# Fitting a helical minibinder to a NADAR domain

A tryptophan in a surface loop is the landmark of this site on a NADAR domain-containing protein from Pseudomonadota. Histidines and prolines lie nearby, and a lysine-rich helix borders one side. All structures and binding outcomes here are computed predictions, not laboratory measurements.

Target sequence: MTCGVRPFLKGFLSQWHPSNFSVDGIAFGNAEQFMMYKKATLFGDGMIAEKIVAAKHPSDHKRLGQQVRGFIQQDWDANKVEIVHAGNWAKFTQNKGLRKKLLATGNAILVEANPKDIIWGVGLAENDPDITNPDCWRGQNLLGEILMRVRAELADD

Starting binder, 87 residues: MSFFEEALISFGGKPTEEDLEFYGRMVRFYAEVIEELQEELEALERAGASPDILKEYRASRALKRLAESWYEILKRIYEEIKEELSR

Modelled complex:
């Protein structure tokens, strides 16, 4: 692992960036909405799932996802990476402009720089000097890893 | 009930400085997204009127309009929190 790589998480990589896509006939306006919809259906919360599809803004999608009934952390942890990958696959295959931007990142290590997110991001701000040193990361950077996987899969097209 | 109306209701208790920081970051984030999409639209306009370019232009314009809608609502929430904290 090289300490000299300086990953940047760009706005289009965010789950909250506008992105119109469809999965199984259901329309989504951002990847957060898809993730929270799948979370609700995973735990059988049809009422919250319907509210998530109807809501327009990512902050509502996130808040509704926090209200999913029957939530079991272990089951979510077992499924969340595949769910987020599926949403980002649809986001970047169905939006040419976003796909071009993702491929233009080349082989850069993609890092979600969020000081308050240790699951999807690295728990560090973008301007933190430690952000290029994975040994200093406070979080798993799951979103960055998923995005690099989608980038690699799209490059094989 | 709109996202804006629901957000105002959820502050039935007092908003905090953390709320102000969060919504401020979101306003800045979407301002940057709008700028990026505007630049992309201008580049597509210069690229010509082929069917592929027009399809891409319409898709990016739709995303910009979505970001603008979200930005306006988040900006109102930010200003309401700012006003409430000044009381």
């Amino acid at each position: 692992m090289t300490c000299g790589v300086r990953p940047f998480l760009k706005g289009f990589l965010s789950q909250w960036h506008p992105s119109n896509f469809s999965v199984d006939g259901i329309a989504f306006g951002n990847a957060e909405q898809f993730m929270m919809y799948k979370k609700a259906t995973l735990f059988g919360d049809g009422m919250i799932a319907e509210k998530i599809v109807a809501a327009k803004h990512p902050s509502d999608h996130k808040r509704l996802g926090q209200q999913v009934r029957g939530f079991i952390q272990q089951d979510w942890d077992a499924n969340k990476v595949e769910i987020v990958h599926a949403g980002n696959w649809a986001k970047f295959t169905q939006n040419k402009g976003l796909r071009k931007k993702l491929l233009a990142t080349g082989n850069a290590i993609l890092v979600e720089a969020n000081p308050k997110d240790i699951i999807w991001g690295v728990g560090l701000a973008e301007n933190d000097p430690d952000i290029t040193n994975p040994d200093c990361w406070r979080g798993q950077n799951l979103l960055g890893e998923i995005l690099m996987r989608v980038r690699a899969e799209l490059a094989d097209d | 009930m709109s996202f804006f109306e629901e957000a105002l209701i959820s502050f039935g208790g007092k908003p905090t400085e953390e709320d102000l920081e969060f919504y401020g970051r979101m306003v800045r984030f979407y301002a940057e997204v709008i700028e990026e999409l505007q630049e992309e639209l201008e580049a597509l306009e210069r690229a010509g009127a082929s069917p592929d370019i027009l399809k891409e232009y319409r898709a990016s314009r739709a995303l910009k309009r979505l970001a603008e809608s979200w930005y306006e609502i988040l900006k109102r929430i930010y200003e309401e929190i700012k006003e409430e904290l000044s009381r």

The binder lays its second and third helices across the target loop carrying that tryptophan, Trp16. Each round mutates the parent sequence, meaning the best design so far, and is judged against it.

## Helix 1 and the tryptophan loop

Round 1 makes Ile9→Glu in binder helix 1, where isoleucine has no lasting target contact. The variant is predicted to outperform the parent sequence. Glutamate finds no steady partner either, so contacts do not explain the gain. Glu9 is carried forward.

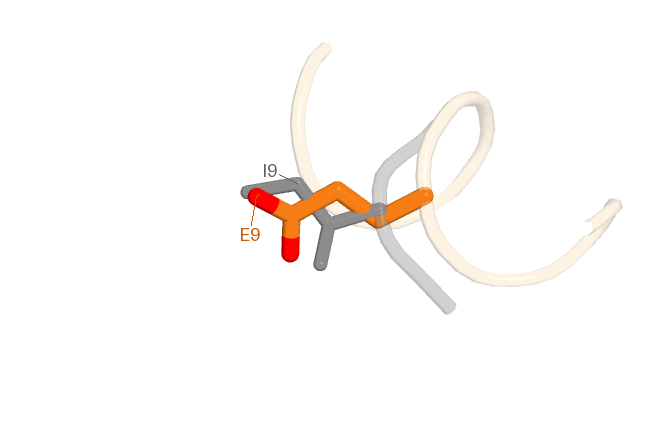
Ile9→Glu, with the old side chain gray and the new one orange; target residues, blue in close-ups, are too distant to appear here. Each close-up shows one of several predicted models, with close polar atoms joined by dashes; the text follows the consensus of the predictions, so the two can differ.

Round 2 makes Phe29→Asn in helix 2, replacing a ring that rests against target Lys10, Ser14 and Trp16. In the model, this variant seems to bind far less strongly than the parent sequence. No reliable binding pose emerges, probably because a small polar amide cannot cover the surface the ring did.

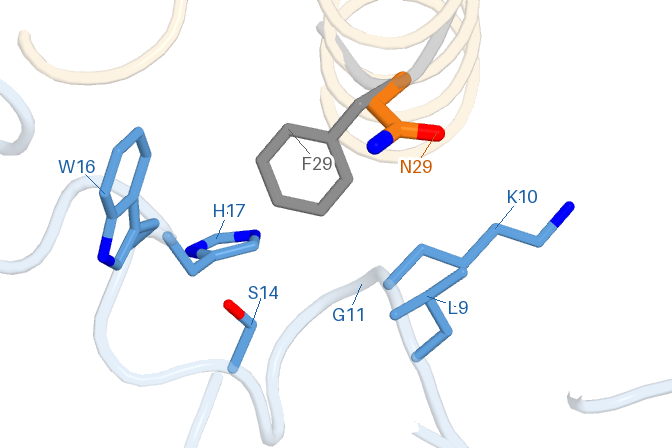
Phe29→Asn, overlaid on the parent pose, near target Lys10, Ser14, Trp16 and His17.

Round 3 tries Ala62→Tyr in helix 3, where alanine only grazes target Asn20. Predicted binding comes out much weaker. The binder has no dependable placement, and a plausible reading is that tyrosine needs more room than this position offers.

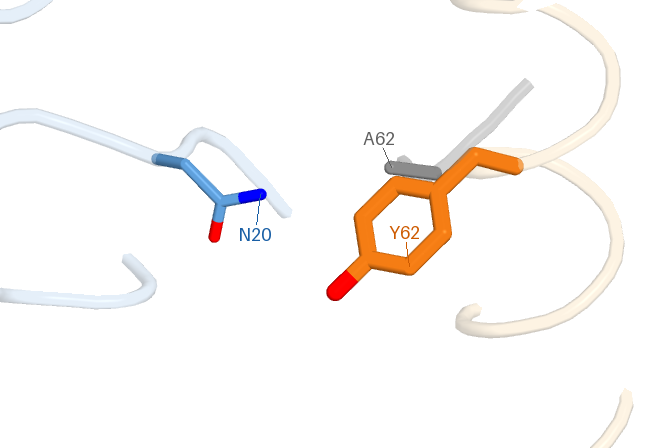
Ala62→Tyr beside target Asn20.

Round 4 combines Phe29→Gln + Glu36→Leu in helix 2. The ring lies on the target's tryptophan loop, while the glutamate brushes target Gly11 and Phe12. The takeaway is that modelled binding deteriorates sharply. No convincing complex forms. Losing the ring is a likely cause, though this pair cannot separate the two effects.

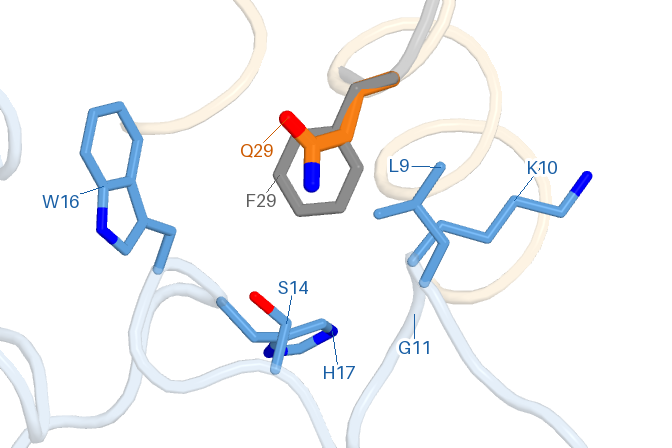
Phe29→Gln, overlaid on the parent pose, near target Lys10, Gly11, Ser14 and Trp16.

## Helix 3, from the loop proline to the lysine-rich edge

Round 5 makes Leu63→Asn + Leu66→Val. Both binder leucines touch target Pro18, and Leu63 also reaches target Ser19 and Asn20. The computed verdict is strongly unfavorable. The pose becomes uncertain, perhaps because two shorter side chains, one of them polar, leave the nonpolar proline ring poorly covered.

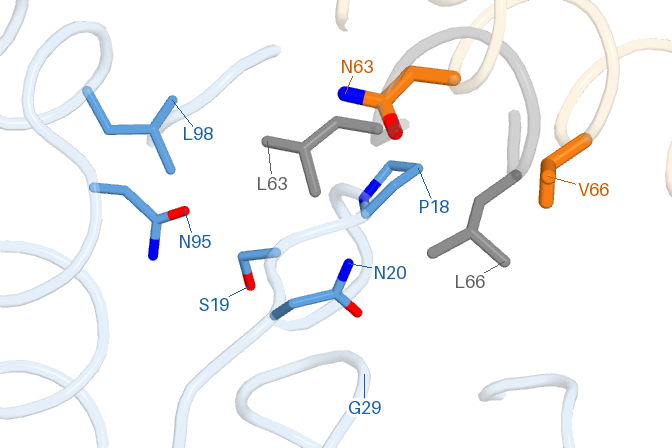
Leu63→Asn + Leu66→Val, with target Pro18, Ser19, Asn20 and Leu98.

Round 6 makes Ala59→Gln, a turn away from Leu63, where alanine has no persistent target contact. This variant is expected to gain substantial affinity. Gln59 hydrogen-bonds to the backbone of target Gln94 and Lys96. Nearby, binder Lys55 now leans on target Lys96, and binder Glu56 on target Gly97 and Lys100. The longer side chain apparently spans a gap and anchors this stretch of helix. Gln59 joins Glu9 in the parent sequence.

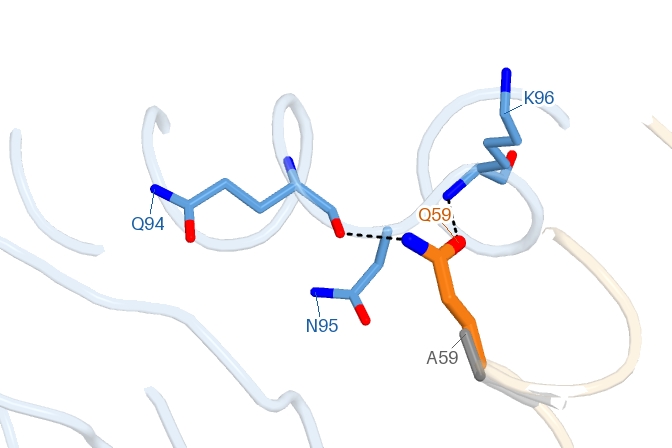
Ala59→Gln, with target Gln94, Asn95 and Lys96.

## The face of helix 2

Round 7 pairs Phe29→Ser + Glu56→Gln. The ring contacts target Lys10, Ser14, Trp16 and His17. The glutamate, on helix 3, lies against target Lys96 and Gly97 and forms a salt bridge with target Lys100. The pair is predicted to fall far short of the parent sequence. No trustworthy pose remains, and the lost ring, the lost charge or both could be responsible.

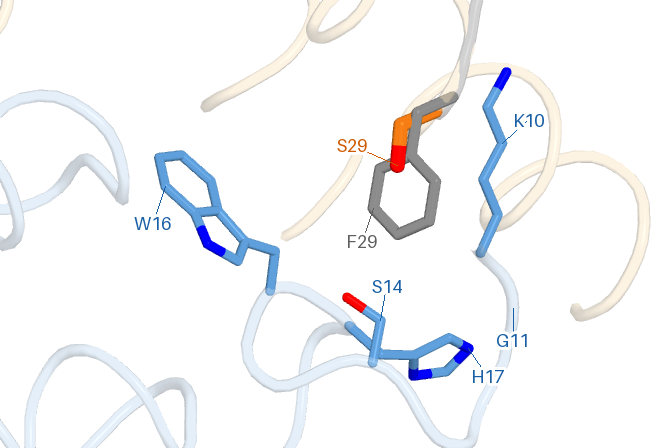
Phe29→Ser, overlaid on the parent pose, near target Lys10, Ser14, Trp16 and His17.

Round 8 makes Met26→Arg, where methionine nestles against target Trp16 and Ser59. The modelled variant appears to bind much less strongly. The binder adopts a different pose, with Arg26 hydrogen-bonding to target Asn20 and touching target Ala27. The original niche probably suits a nonpolar chain better than a bulky charged one. A new hydrogen bond need not mean a better interface.

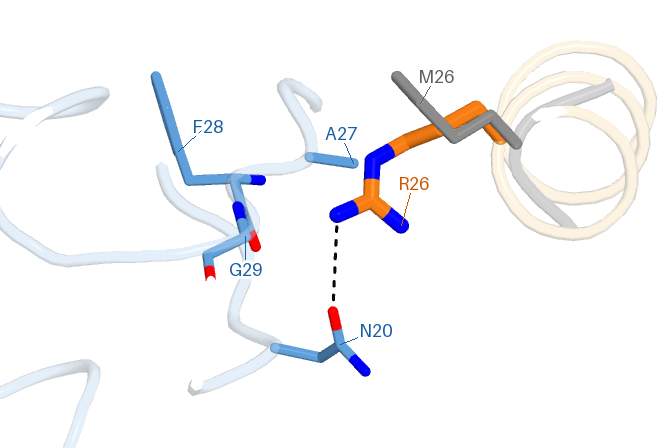
Met26→Arg, with the parent overlaid on the new pose, near target Asn20, Ala27, Phe28 and Gly29.

Round 9 makes Tyr30→Gln + Glu32→Ser. The tyrosine hydrogen-bonds to the backbone of target Trp16 and rests on target Pro58, while the glutamate skims target Lys10. With both mutations, computed binding is far weaker. The binder finds no clear position. Glutamine may be unable to supply tyrosine's combination of packing and reach, but neither mutation is tested alone.

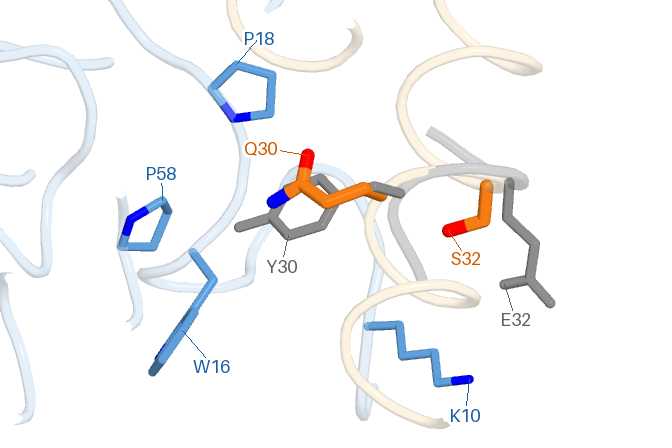
Tyr30→Gln + Glu32→Ser, overlaid on the parent pose, with target Lys10, Trp16, Pro18 and Pro58.

Round 10 tries Glu40→Tyr, changing the salt-bridge partner of target Lys101. The predicted verdict is heavily unfavorable. The complex cannot be modelled with confidence, which suggests that a bulky neutral ring is a poor substitute for a carboxylate beside these lysines.

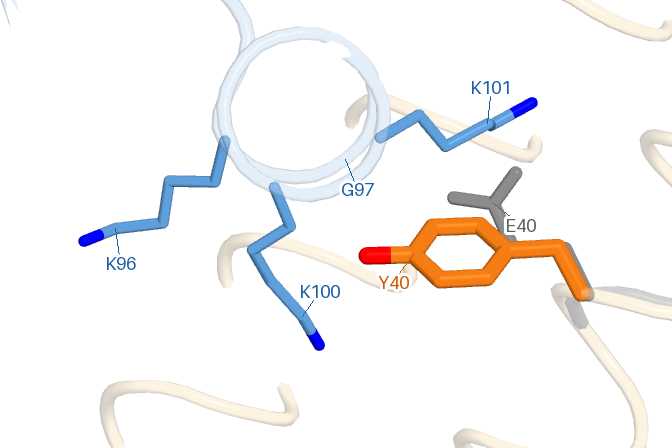
Glu40→Tyr, overlaid on the parent pose, near target Lys96, Lys100 and Lys101.

## The surface around target Pro18

Round 11 makes Trp70→Arg in helix 3. The tryptophan spreads across target Pro18, Gly29, Asn30, His57 and Pro58 and hydrogen-bonds to the backbone of target Lys56. The variant is expected to lose a great deal of affinity. It has no reliable pose, presumably because flexible, charged arginine cannot replace a broad ring that bridges several target segments.

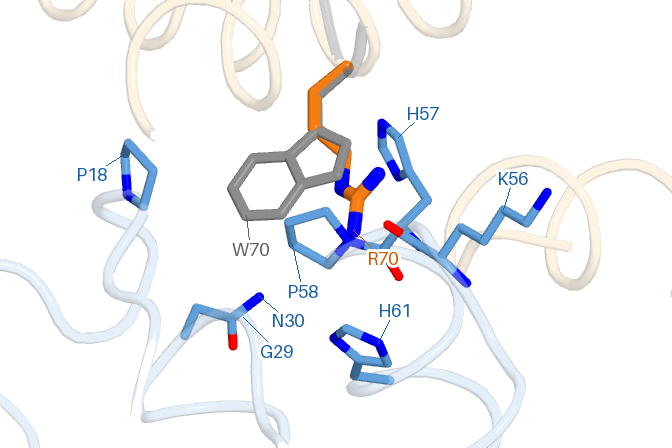
Trp70→Arg, overlaid on the parent pose, among target Pro18, Asn30, Lys56, His57 and Pro58.

Round 12 combines Leu66→Ile + Ala67→Ile. The leucine sits on target Pro18 and Gly29, and the alanine just reaches that proline. In the prediction, the pair underperforms the parent sequence by a wide margin. The binder shifts, leaving Ile66 without a steady partner and Ile67 grazing target Gly25. Branching close to the backbone, or added bulk at position 67, may spoil the fit.

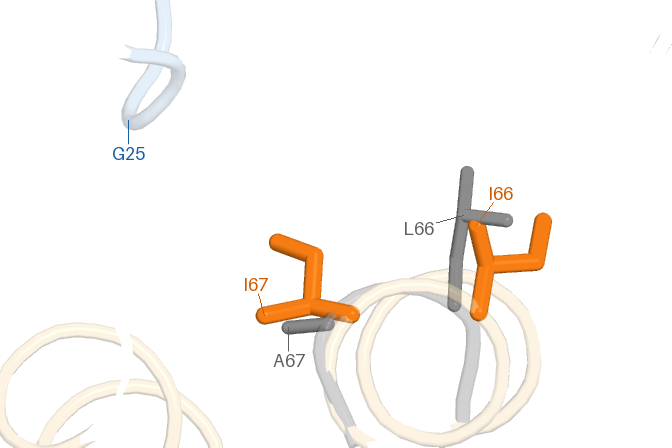
Leu66→Ile + Ala67→Ile, with the parent overlaid on the new pose, near target Gly25.

Round 13 makes Leu63→Thr, where leucine now touches target Pro18, Ser19, Asn20 and Leu98. This variant seems, by computation, to bind far more weakly. Threonine retains only the proline contact, and binder Lys55, Glu56 and Leu66 lose some packing. New contacts, including a salt bridge from binder Glu21 to target Lys116, do not compensate. Leucine's nonpolar reach probably lets it engage the target's loop and helix together.

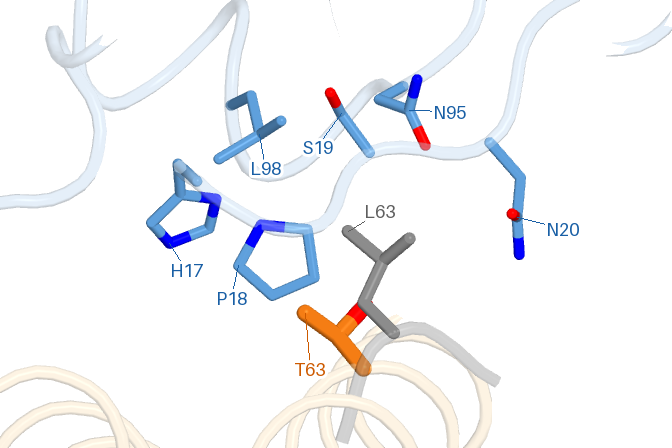
Leu63→Thr, with target Pro18, Ser19, Asn20 and Leu98.

## The tryptophan loop and its flanks

Round 14 tests Phe29→Gln alone, at the ring lying on target Lys10, Ser14, Trp16 and His17. Predicted binding comes out much weaker than for the parent sequence. No credible pose is found, so this mutation could account for round 4 by itself. Glutamine is longer than asparagine, but it too lacks the flat nonpolar face that seems to matter here.

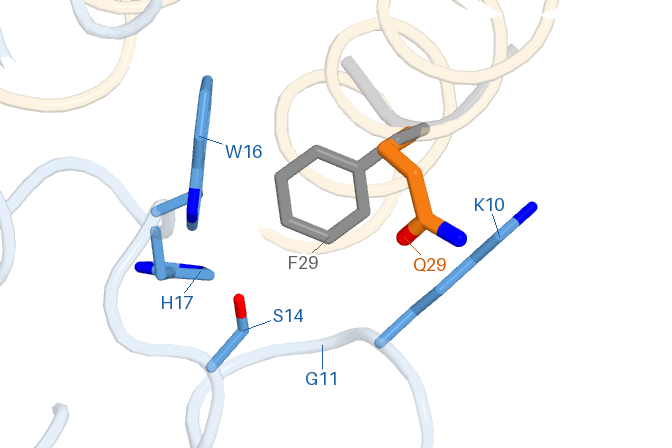
Phe29→Gln, overlaid on the parent pose, beside target Lys10, Ser14, Trp16 and His17.

Round 15 makes Phe29→Asp + Leu63→Val, altering that same ring and the leucine between target Pro18 and Leu98. The takeaway is a steep decline in modelled binding. The binder's placement is unresolved. Both side chains shrink, consistent with earlier losses at these positions, although their separate shares are unknown.

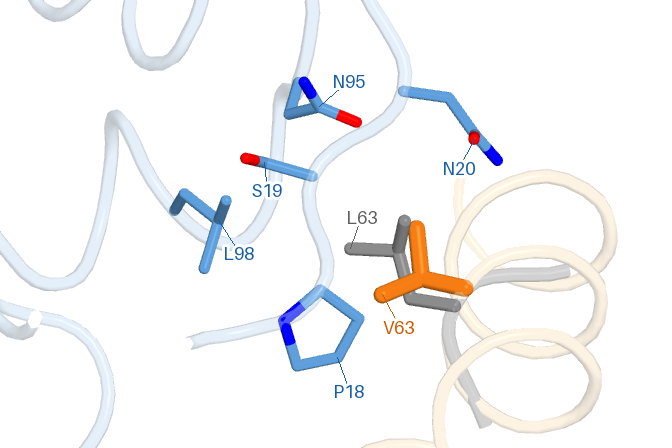
Leu63→Val, overlaid on the parent pose, with target Pro18, Ser19, Asn20 and Leu98.

Round 16 tries Leu66→Met, over target Pro18 and Gly29. The computed verdict is neutral. Methionine keeps both contacts and adds target Asn20, while binder Trp70 loses target Asn30 and binder Ile73 loses target His57. The flexible nonpolar chain appears to fit, with gains and losses roughly cancelling. The parent sequence keeps Leu66.

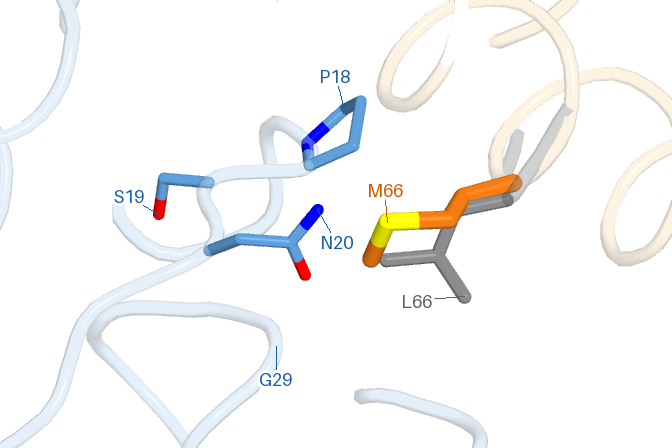
Leu66→Met, with target Pro18, Ser19, Asn20 and Gly29.

Round 17 makes Arg25→Glu + Lys55→Glu. The arginine, in helix 2, has no consistent target contact, and the lysine, in helix 3, lies against target Lys96. The variant is expected to gain affinity. Glu25 lightly brushes target Trp16, Glu55 still rests on target Lys96, and binder Leu74 now meets target Pro58. Negative charge plausibly suits this lysine-rich site, but neither glutamate forms a salt bridge, and neither can be credited alone. Both are kept.

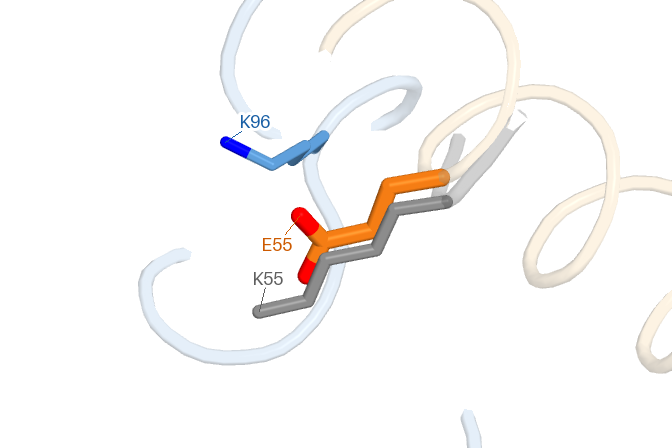
Lys55→Glu beside target Lys96.

## The whole interface

The best design carries Ile9→Glu + Arg25→Glu + Lys55→Glu + Ala59→Gln. It is predicted to bind far better than the starting binder, with a confidently modelled interface.

Final sequence: MSFFEEALESFGGKPTEEDLEFYGEMVRFYAEVIEELQEELEALERAGASPDILEEYRQSRALKRLAESWYEILKRIYEEIKEELSR

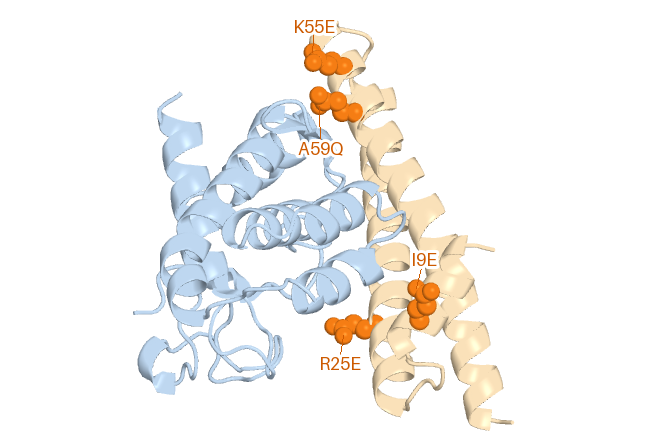
The final complex, with the target pale blue, the binder pale orange and side chains that differ from the start as orange spheres.

The predictions favor a binder with large nonpolar side chains around target Trp16, Pro18 and Pro58: aromatic rings at binder positions 29 and 70, methionine at 26, leucine at 63, and leucine or methionine at 66. Binder Tyr30 also looks worth keeping, though it was changed only in a pair.

Along the target's lysine-rich helix, they favor glutamine at binder position 59 to reach the backbone and glutamate at 40 to pair with target Lys101. Glutamates at 55 and 56 fit the same picture, on less direct evidence. They disfavor small or polar replacements at 29 and 63, arginine at 26 or 70, tyrosine at 40 or 62, and possibly side chains branched near the backbone at 66 and 67.